Editing a minibinder against a Campylobacterales transglutaminase-like protein

A histidine sits at the heart of this site, on a target helix that also offers a tyrosine, an arginine and leucines. The target is a transglutaminase-like domain-containing protein from Campylobacterales, possibly just one domain of it. All structures and binding changes here come from computation, and none has been observed experimentally.

Target sequence: MNQVRMDDYTKRLSFHLSKGCKKNELCEVQSFLDLVTNIPYKINESIARSSKHVIKQNYGDCDDKSNLLISLLKAKNYEAYFVLVPKHIFVIVHLKNKLKNKKALYVNKKAFYILESTATNSKIGFRFKYNFDEIEAIIDPFKNKKLLIKSLEYK

Starting binder, 90 residues: QSIFSEMLRILADEDVTEKELRKKYKKKVKKQRKEIKKKGNKKLKKAFNRQTKKFKKHPGIRDAFFDFVIFLFFVKSGNLEKVEAFDDAI

In silico complex, binder last:
Amino acid sequence: MNQVRMDDYTKRLSFHLSKGCKKNELCEVQSFLDLVTNIPYKINESIARSSKHVIKQNYGDCDDKSNLLISLLKAKNYEAYFVLVPKHIFVIVHLKNKLKNKKALYVNKKAFYILESTATNSKIGFRFKYNFDEIEAIIDPFKNKKLLIKSLEYK
Amino acid sequence: QSIFSEMLRILADEDVTEKELRKKYKKKVKKQRKEIKKKGNKKLKKAFNRQTKKFKKHPGIRDAFFDFVIFLFFVKSGNLEKVEAFDDAI
Repeated sequence: MNQVRMDDYTKRLSFHLSKGCKKNELCEVQSFLDLVTNIPYKINESIARSSKHVIKQNYGDCDDKSNLLISLLKAKNYEAYFVLVPKHIFVIVHLKNKLKNKKALYVNKKAFYILESTATNSKIGFRFKYNFDEIEAIIDPFKNKKLLIKSLEYK
Repeated sequence: QSIFSEMLRILADEDVTEKELRKKYKKKVKKQRKEIKKKGNKKLKKAFNRQTKKFKKHPGIRDAFFDFVIFLFFVKSGNLEKVEAFDDAI
């Protein structure tokens, strides 16, 4: 079973995007999301090639934007996963600090905020628009493992 | 836009030489300096000038080019708060 590998280019990109954030999670994660939503599909593909191959092999197709986004997050040691739903994949990220006026997806009682890389002007804490039974899997592509889901809440 | 894609592809190419990186950096800096002047934002102009001075003193052109690309991205996206934070960090 293959797992996604972190390359040096992605580590550098994540580092430079994080400059000036002074460990502010919102600043870092929003910077990653802003970059991913605003670069062309082709550049996402070339950056996230190894991630795309492993995910396609094990879990079907996913967009290159989500692959790059989760790679940038993992490079800064954020806890993040793919969420697979019918015909779509998105990223969730755990933040130490609760976002004001944003709902979180609680997976096994741990809060995760939704990152939607395909939405225009996307902001951290994008709304969850699926039923819980539509969640097909929650995946850590760097460990090539499904998360065992014991409970789900959206609040 | 396509400008960011071109620069990110250059930086993703591990085979690009230091000489080629310096040439492309200088070309992009010259073009963007004219555009920054047209916007009339005094803080952005000062931050841009500080960035371009670091090119001559930076120990690694690849990291200097990354700084420039990310700086320019936040300038073009209108995120002046991030531009200021980024400039203060470097």

The binder's fourth helix runs across that histidine, target His16, with its first and fifth helices making contacts on either side. Every edit is in the binder, and each candidate is made from, and compared with, the best design so far.

The first candidate is F86L, in helix 5, where Phe86 rests against target Lys19. Predicted affinity increases, and the edit is kept. Leucine holds the same contact, while binder Phe74 gains one with target Asp34. A smaller aliphatic group may cover the lysine's carbon chain well enough while letting neighbors settle.

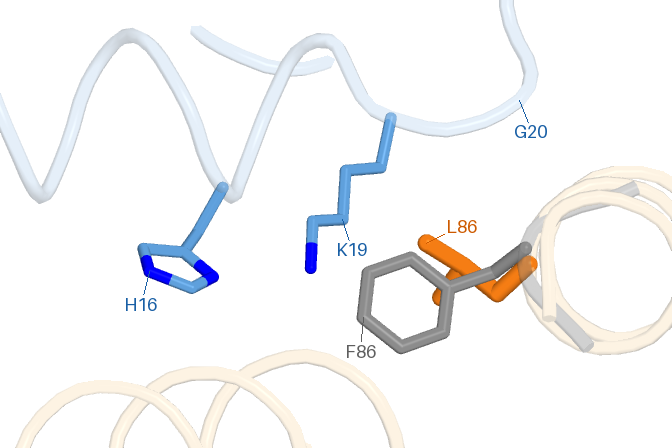
F86L beside target His16, Lys19 and Gly20, with the old side chain gray, the new one orange and target residues blue. In every panel, a dashed line is a polar contact in that particular model; some don't hold up in repeat predictions, and the text doesn't count them.

K82Q changes a helix 5 lysine that hydrogen bonds to target Ser31 and to the backbone of target Leu17 and Lys19. It is computed to be strongly unfavorable. Glutamine keeps the first two bonds but misses the Lys19 backbone, and packing shifts elsewhere. A charged amine probably suits this cluster of oxygens better than a neutral amide does.

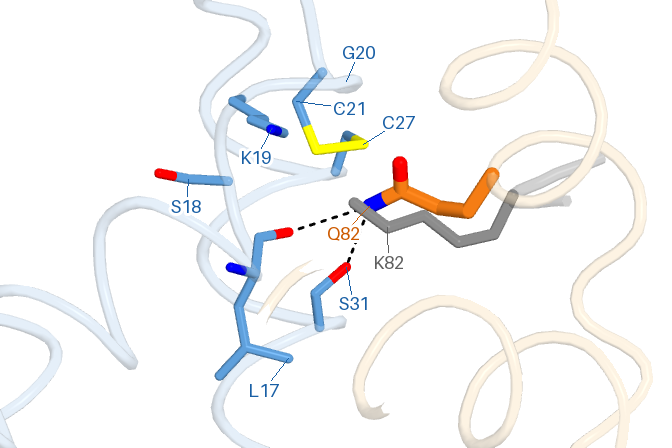
K82Q with target Leu17, Lys19, Ser31 and their neighbors.

K82A trims the same hydrogen-bonding lysine to a methyl group. Predicted affinity decreases sharply. No reliable bound arrangement emerges, so new contacts cannot be described, but alanine's side chain cannot donate hydrogen bonds, which fits a need for the amine.

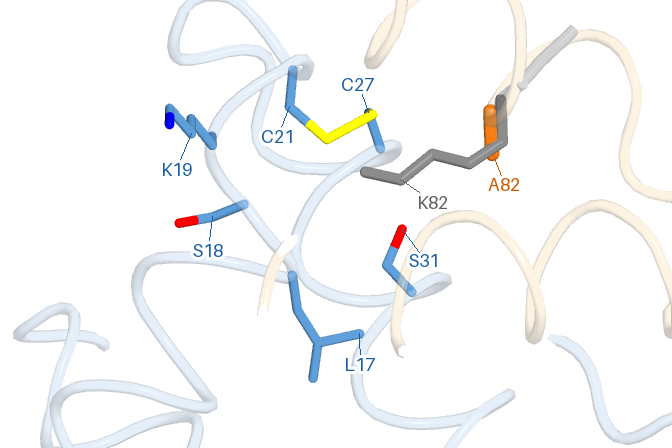
K82A near target Leu17, Lys19, Cys27 and Ser31.

In helix 1, L8T replaces a leucine lying against target Ile39 and Ile43. The computed effect is highly unfavorable. Threonine only grazes target Ile43 and Ser46. Binder Phe4 picks up contacts, but binder Ala12 leaves target Tyr9 and binder Arg62 leaves target Arg12. The shorter, more polar residue seems unable to hold the helix in place.

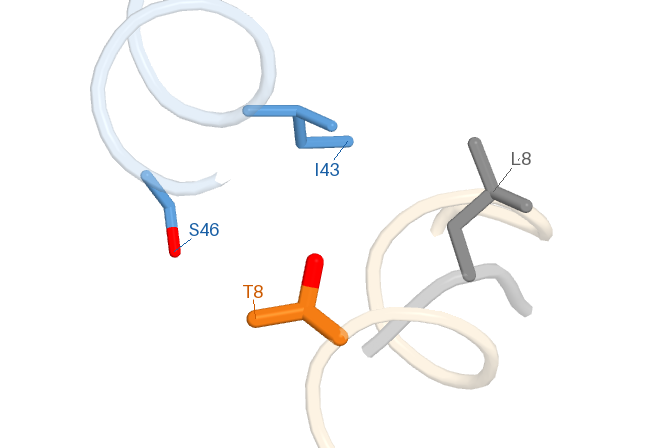
L8T with target Ile43 and Ser46, the old binder overlaid on the new pose.

R62K swaps one positive residue for another in helix 4, where Arg62 leans on target Arg12. Predicted affinity decreases. Lysine hardly reaches that arginine, and binder Asp63 loses its hydrogen bond to target His16. Flat guanidinium groups can stack despite their like charges, which may be what lysine lacks.

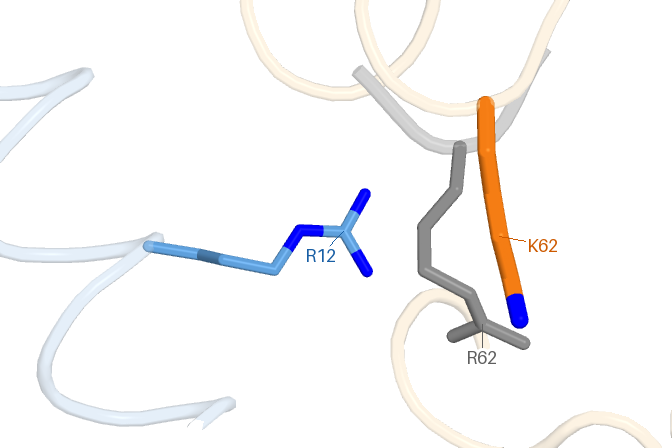
R62K next to target Arg12.

Ala12 in binder helix 1 touches target Tyr9, and A12H puts a ring there. This candidate is computed to be unfavorable. Histidine still meets the tyrosine, but binder Arg62 separates from target Arg12, perhaps because the added bulk nudges the binder.

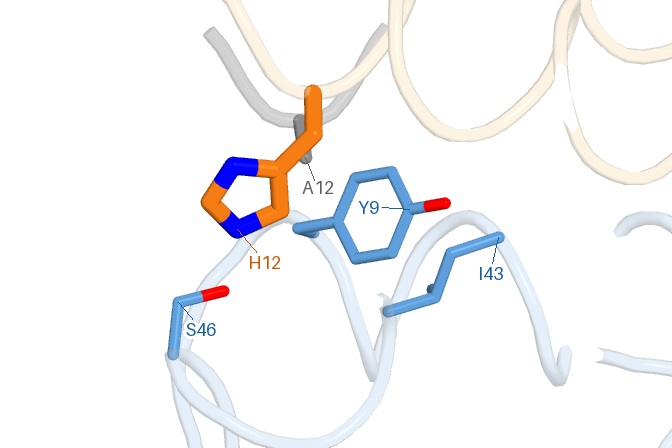
A12H with target Tyr9, Ile43 and Ser46.

Next door, L11I alters a leucine that only brushes target Tyr9. There is a large decrease in predicted affinity. Isoleucine is just as marginal a contact, and binder Arg62 again loses target Arg12. The contacts hardly explain the size of the effect, though branching near the backbone could disturb helix 1.

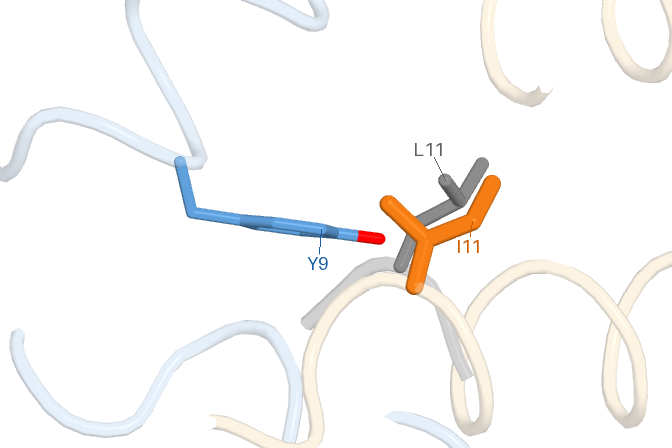
L11I beside target Tyr9.

R9A shortens a helix 1 arginine that now makes only glancing contact with target Ile43. The edit is computed to be favorable and is carried forward with F86L. Alanine has no stable target contact, so new packing is not the explanation. Its preference for helices, or the removal of a flexible charge near a hydrophobic patch, may help.

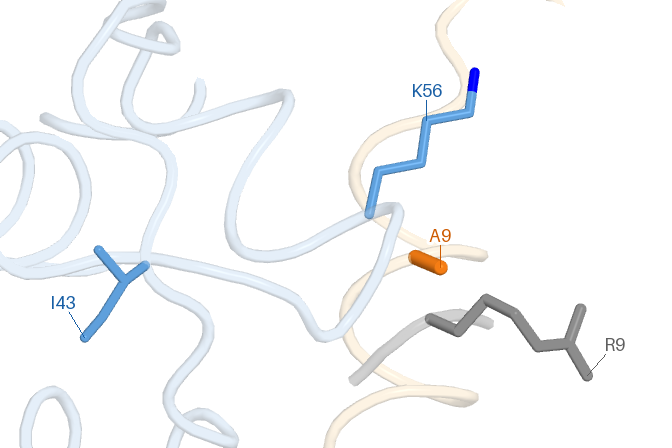
R9A with target Ile43 and Lys56.

F73L changes a helix 4 ring that sits against target Asp34, Leu35 and Asn38. Predicted affinity decreases greatly. Leucine touches the same residues, but binder Phe74 loses target Leu17, and binder Arg62 brings its charge close to that of target Arg12. The ring's size and shape may set how the whole helix lies.

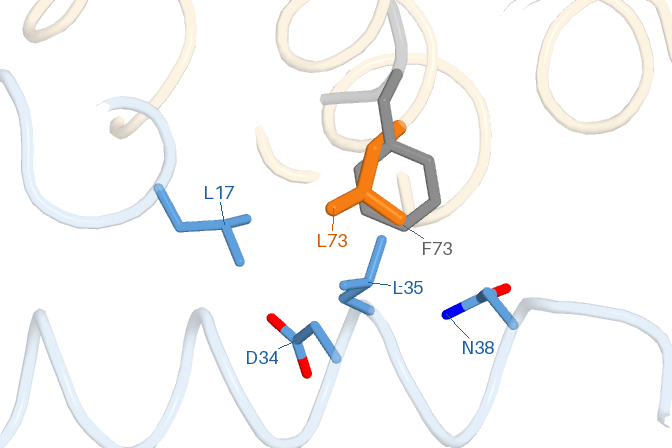
F73L among target Leu17, Asp34, Leu35 and Asn38.

Phe66, also in binder helix 4, contacts target Tyr9, Arg12, Leu13 and His16. With F66M, predicted affinity is essentially unchanged, and phenylalanine stays. Methionine gives up the arginine but reaches the others, suggesting that a long, flexible hydrophobic chain can stand in for the ring.

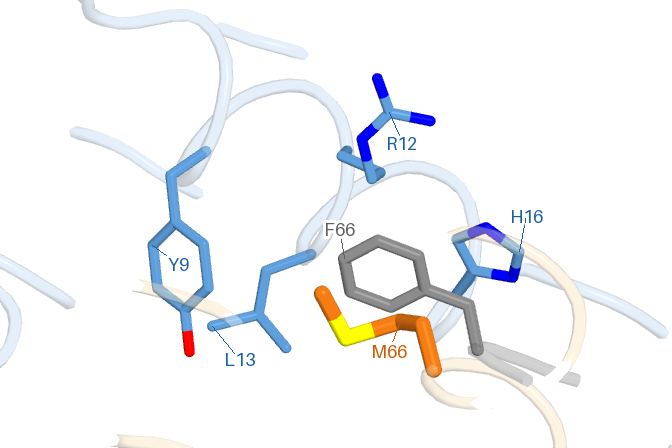
F66M with target Tyr9, Arg12, Leu13 and His16.

D63L replaces a helix 4 aspartate that forms a salt bridge with target Arg12 and both touches and hydrogen bonds to target His16. It is computed to be very unfavorable. Leucine merely skims the histidine, and binder Arg62 loses its contact with the target arginine. The carboxylate probably both anchors the helix and offsets the charges of the paired arginines.

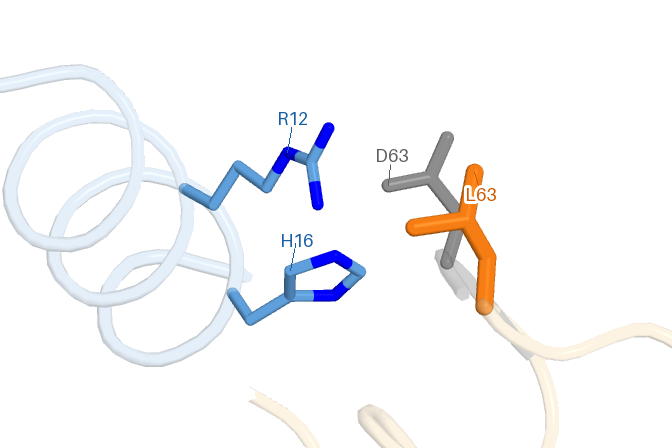
D63L facing target Arg12 and His16.

I70V removes a methyl group from a helix 4 isoleucine nestled against target His16 and Leu17. The computed effect is about neutral, so the best design so far keeps isoleucine. Valine preserves both contacts, implying that the extra carbon adds little.

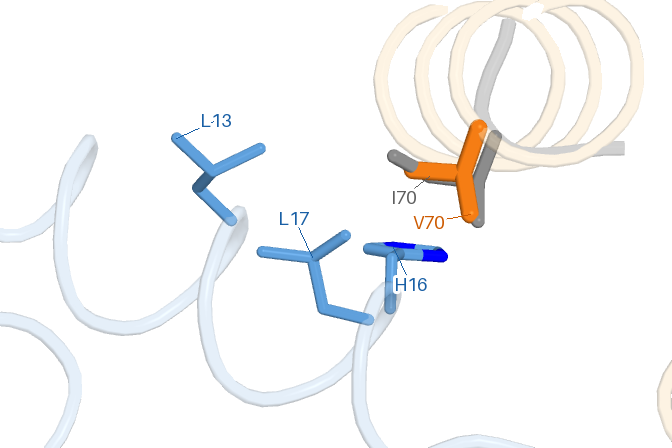
I70V with target Leu13, His16 and Leu17.

In helix 5, A85T enlarges an alanine that lies on Gly20 in a target loop. Predicted affinity decreases steeply. Threonine makes only faint contact with the glycine. Since glycine lets a helix approach closely, there may be no room for a branched side chain.

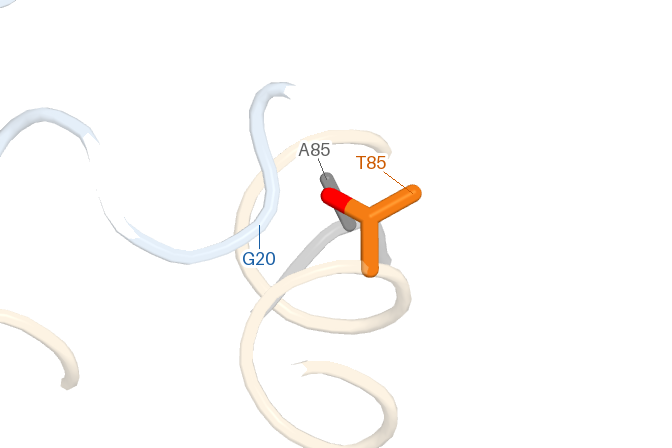
A85T opposite target Gly20.

N79Q lengthens a binder loop residue that scarcely meets target Asp34. The result is computed to be strongly unfavorable. Glutamine is similarly peripheral, but binder Phe74 loses target Leu17 and Ser31, and binder Lys82 loses its bond to the target Leu17 backbone. Asparagine may support a turn that positions both of these binder residues.

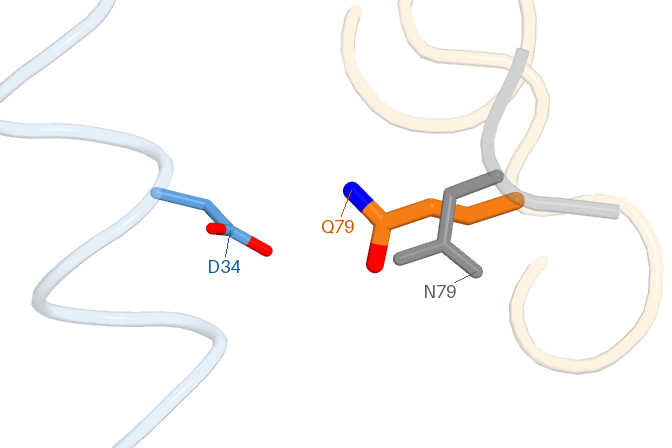
N79Q near target Asp34.

D63K reverses the charge of the aspartate that engages target Arg12 and His16. A large decrease in predicted affinity follows. Lysine finds no lasting partner, and binder Arg62 comes away from target Arg12. As with leucine, the missing carboxylate is the likely cause, here possibly compounded by repulsion.

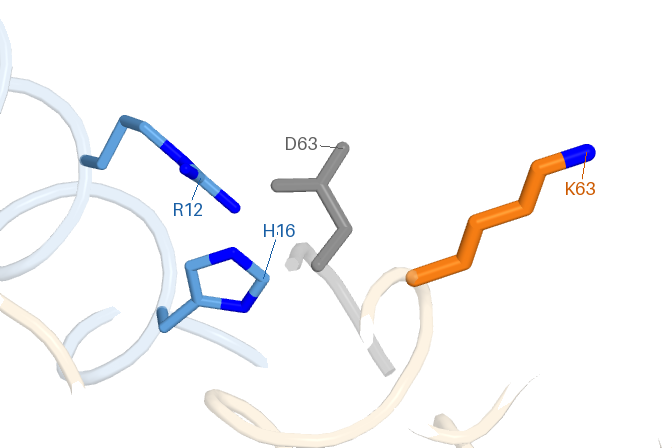
D63K with target Arg12 and His16.

F66L returns to the ring that spans target Tyr9, Arg12, Leu13 and His16. Predicted affinity decreases. Leucine keeps all but the tyrosine; elsewhere binder Ser5 gains target Ile43 and binder Arg62 loses target Arg12. Methionine reaches the tyrosine and is tolerated, so reach appears to matter more than aromaticity.

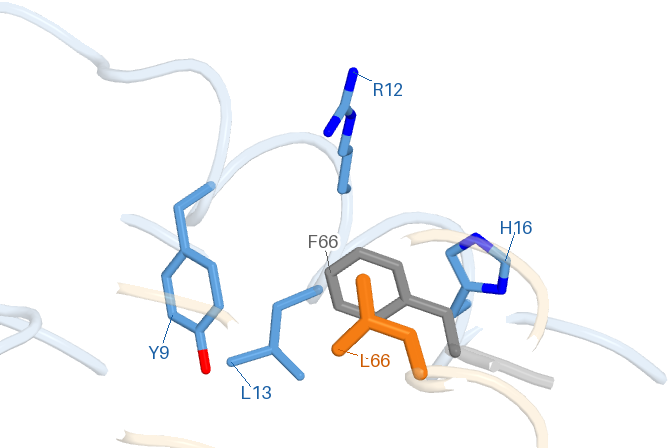
F66L among target Tyr9, Arg12, Leu13 and His16.

F73Y adds a hydroxyl to the ring resting on target Asp34, Leu35 and Asn38. This edit is computed to be highly unfavorable. Tyrosine hydrogen bonds to target Asn38 and the target Asp34 backbone, yet retains packing only against the asparagine, and binder Phe74 loses target Ser31. The new bonds apparently do not repay the lost packing. Together with leucine, this suggests a close fit for phenylalanine.

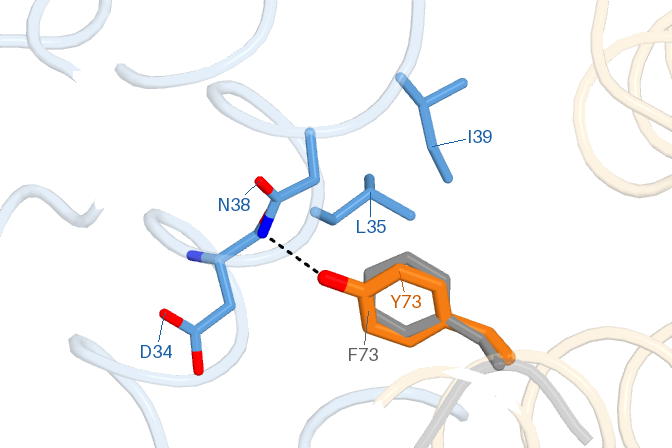
F73Y with target Asp34, Leu35, Asn38 and Ile39.

L8V shortens the helix 1 leucine whose backbone, in the best design so far, hydrogen bonds to target Tyr9. Predicted affinity decreases sharply. Valine instead meets target Ile47, binder Phe4 gains target Leu35, and binder Ala12 and Arg62 lose their partners. The resemblance to threonine suggests that a short, beta-branched shape is the problem, more than polarity.

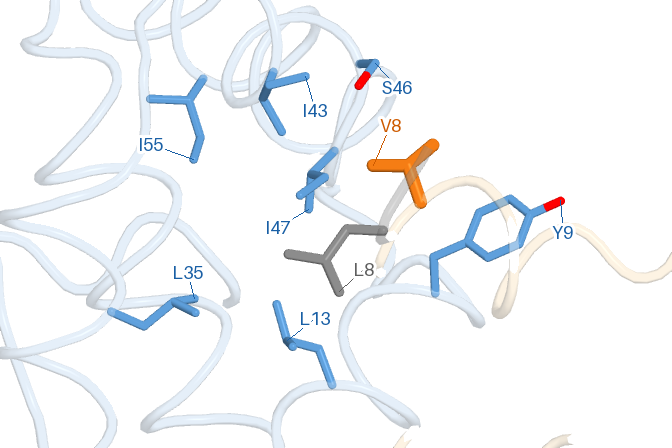
L8V with target Tyr9, Leu35, Ile43, Ile47 and nearby residues.

The best design overall carries F86L and R9A. Its predicted affinity is far higher than that of the start, and its interface is modelled with confidence.

Final sequence: QSIFSEMLAILADEDVTEKELRKKYKKKVKKQRKEIKKKGNKKLKKAFNRQTKKFKKHPGIRDAFFDFVIFLFFVKSGNLEKVEALDDAI

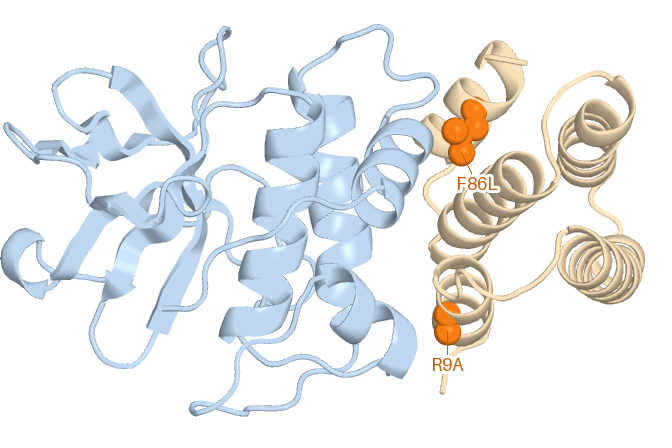
The final complex, with the target pale blue, the binder pale orange and the side chains changed by R9A and F86L as orange spheres.

For this target, the predictions favor a central helix that combines acidic and hydrophobic side chains. Binder Asp63 needs its carboxylate for target Arg12 and His16, with arginine preferred beside it at 62. Position 66 wants a hydrophobic residue long enough to reach target Tyr9, position 70 accepts isoleucine or valine, and position 73 prefers phenylalanine. Binder Asp67, paired with target His16 and Lys19, and binder Phe74, against target Leu17, Ser31 and Asp34, also form the modelled interface, though neither is edited here.

On the binder's flanks, the predictions favor leucine at 8 and 11, asparagine at 79, lysine at 82 for the target's backbone oxygens, and alanine at the close approaches of 12 and 85. The computed gains come from smaller side chains at the rim, alanine at 9 and leucine at 86. What they suggest avoiding is beta-branching at 8, 11 or 85, extra bulk where the chains meet closely, loss of the charges at 63 and 82, and hydrogen bonds bought at the expense of packing.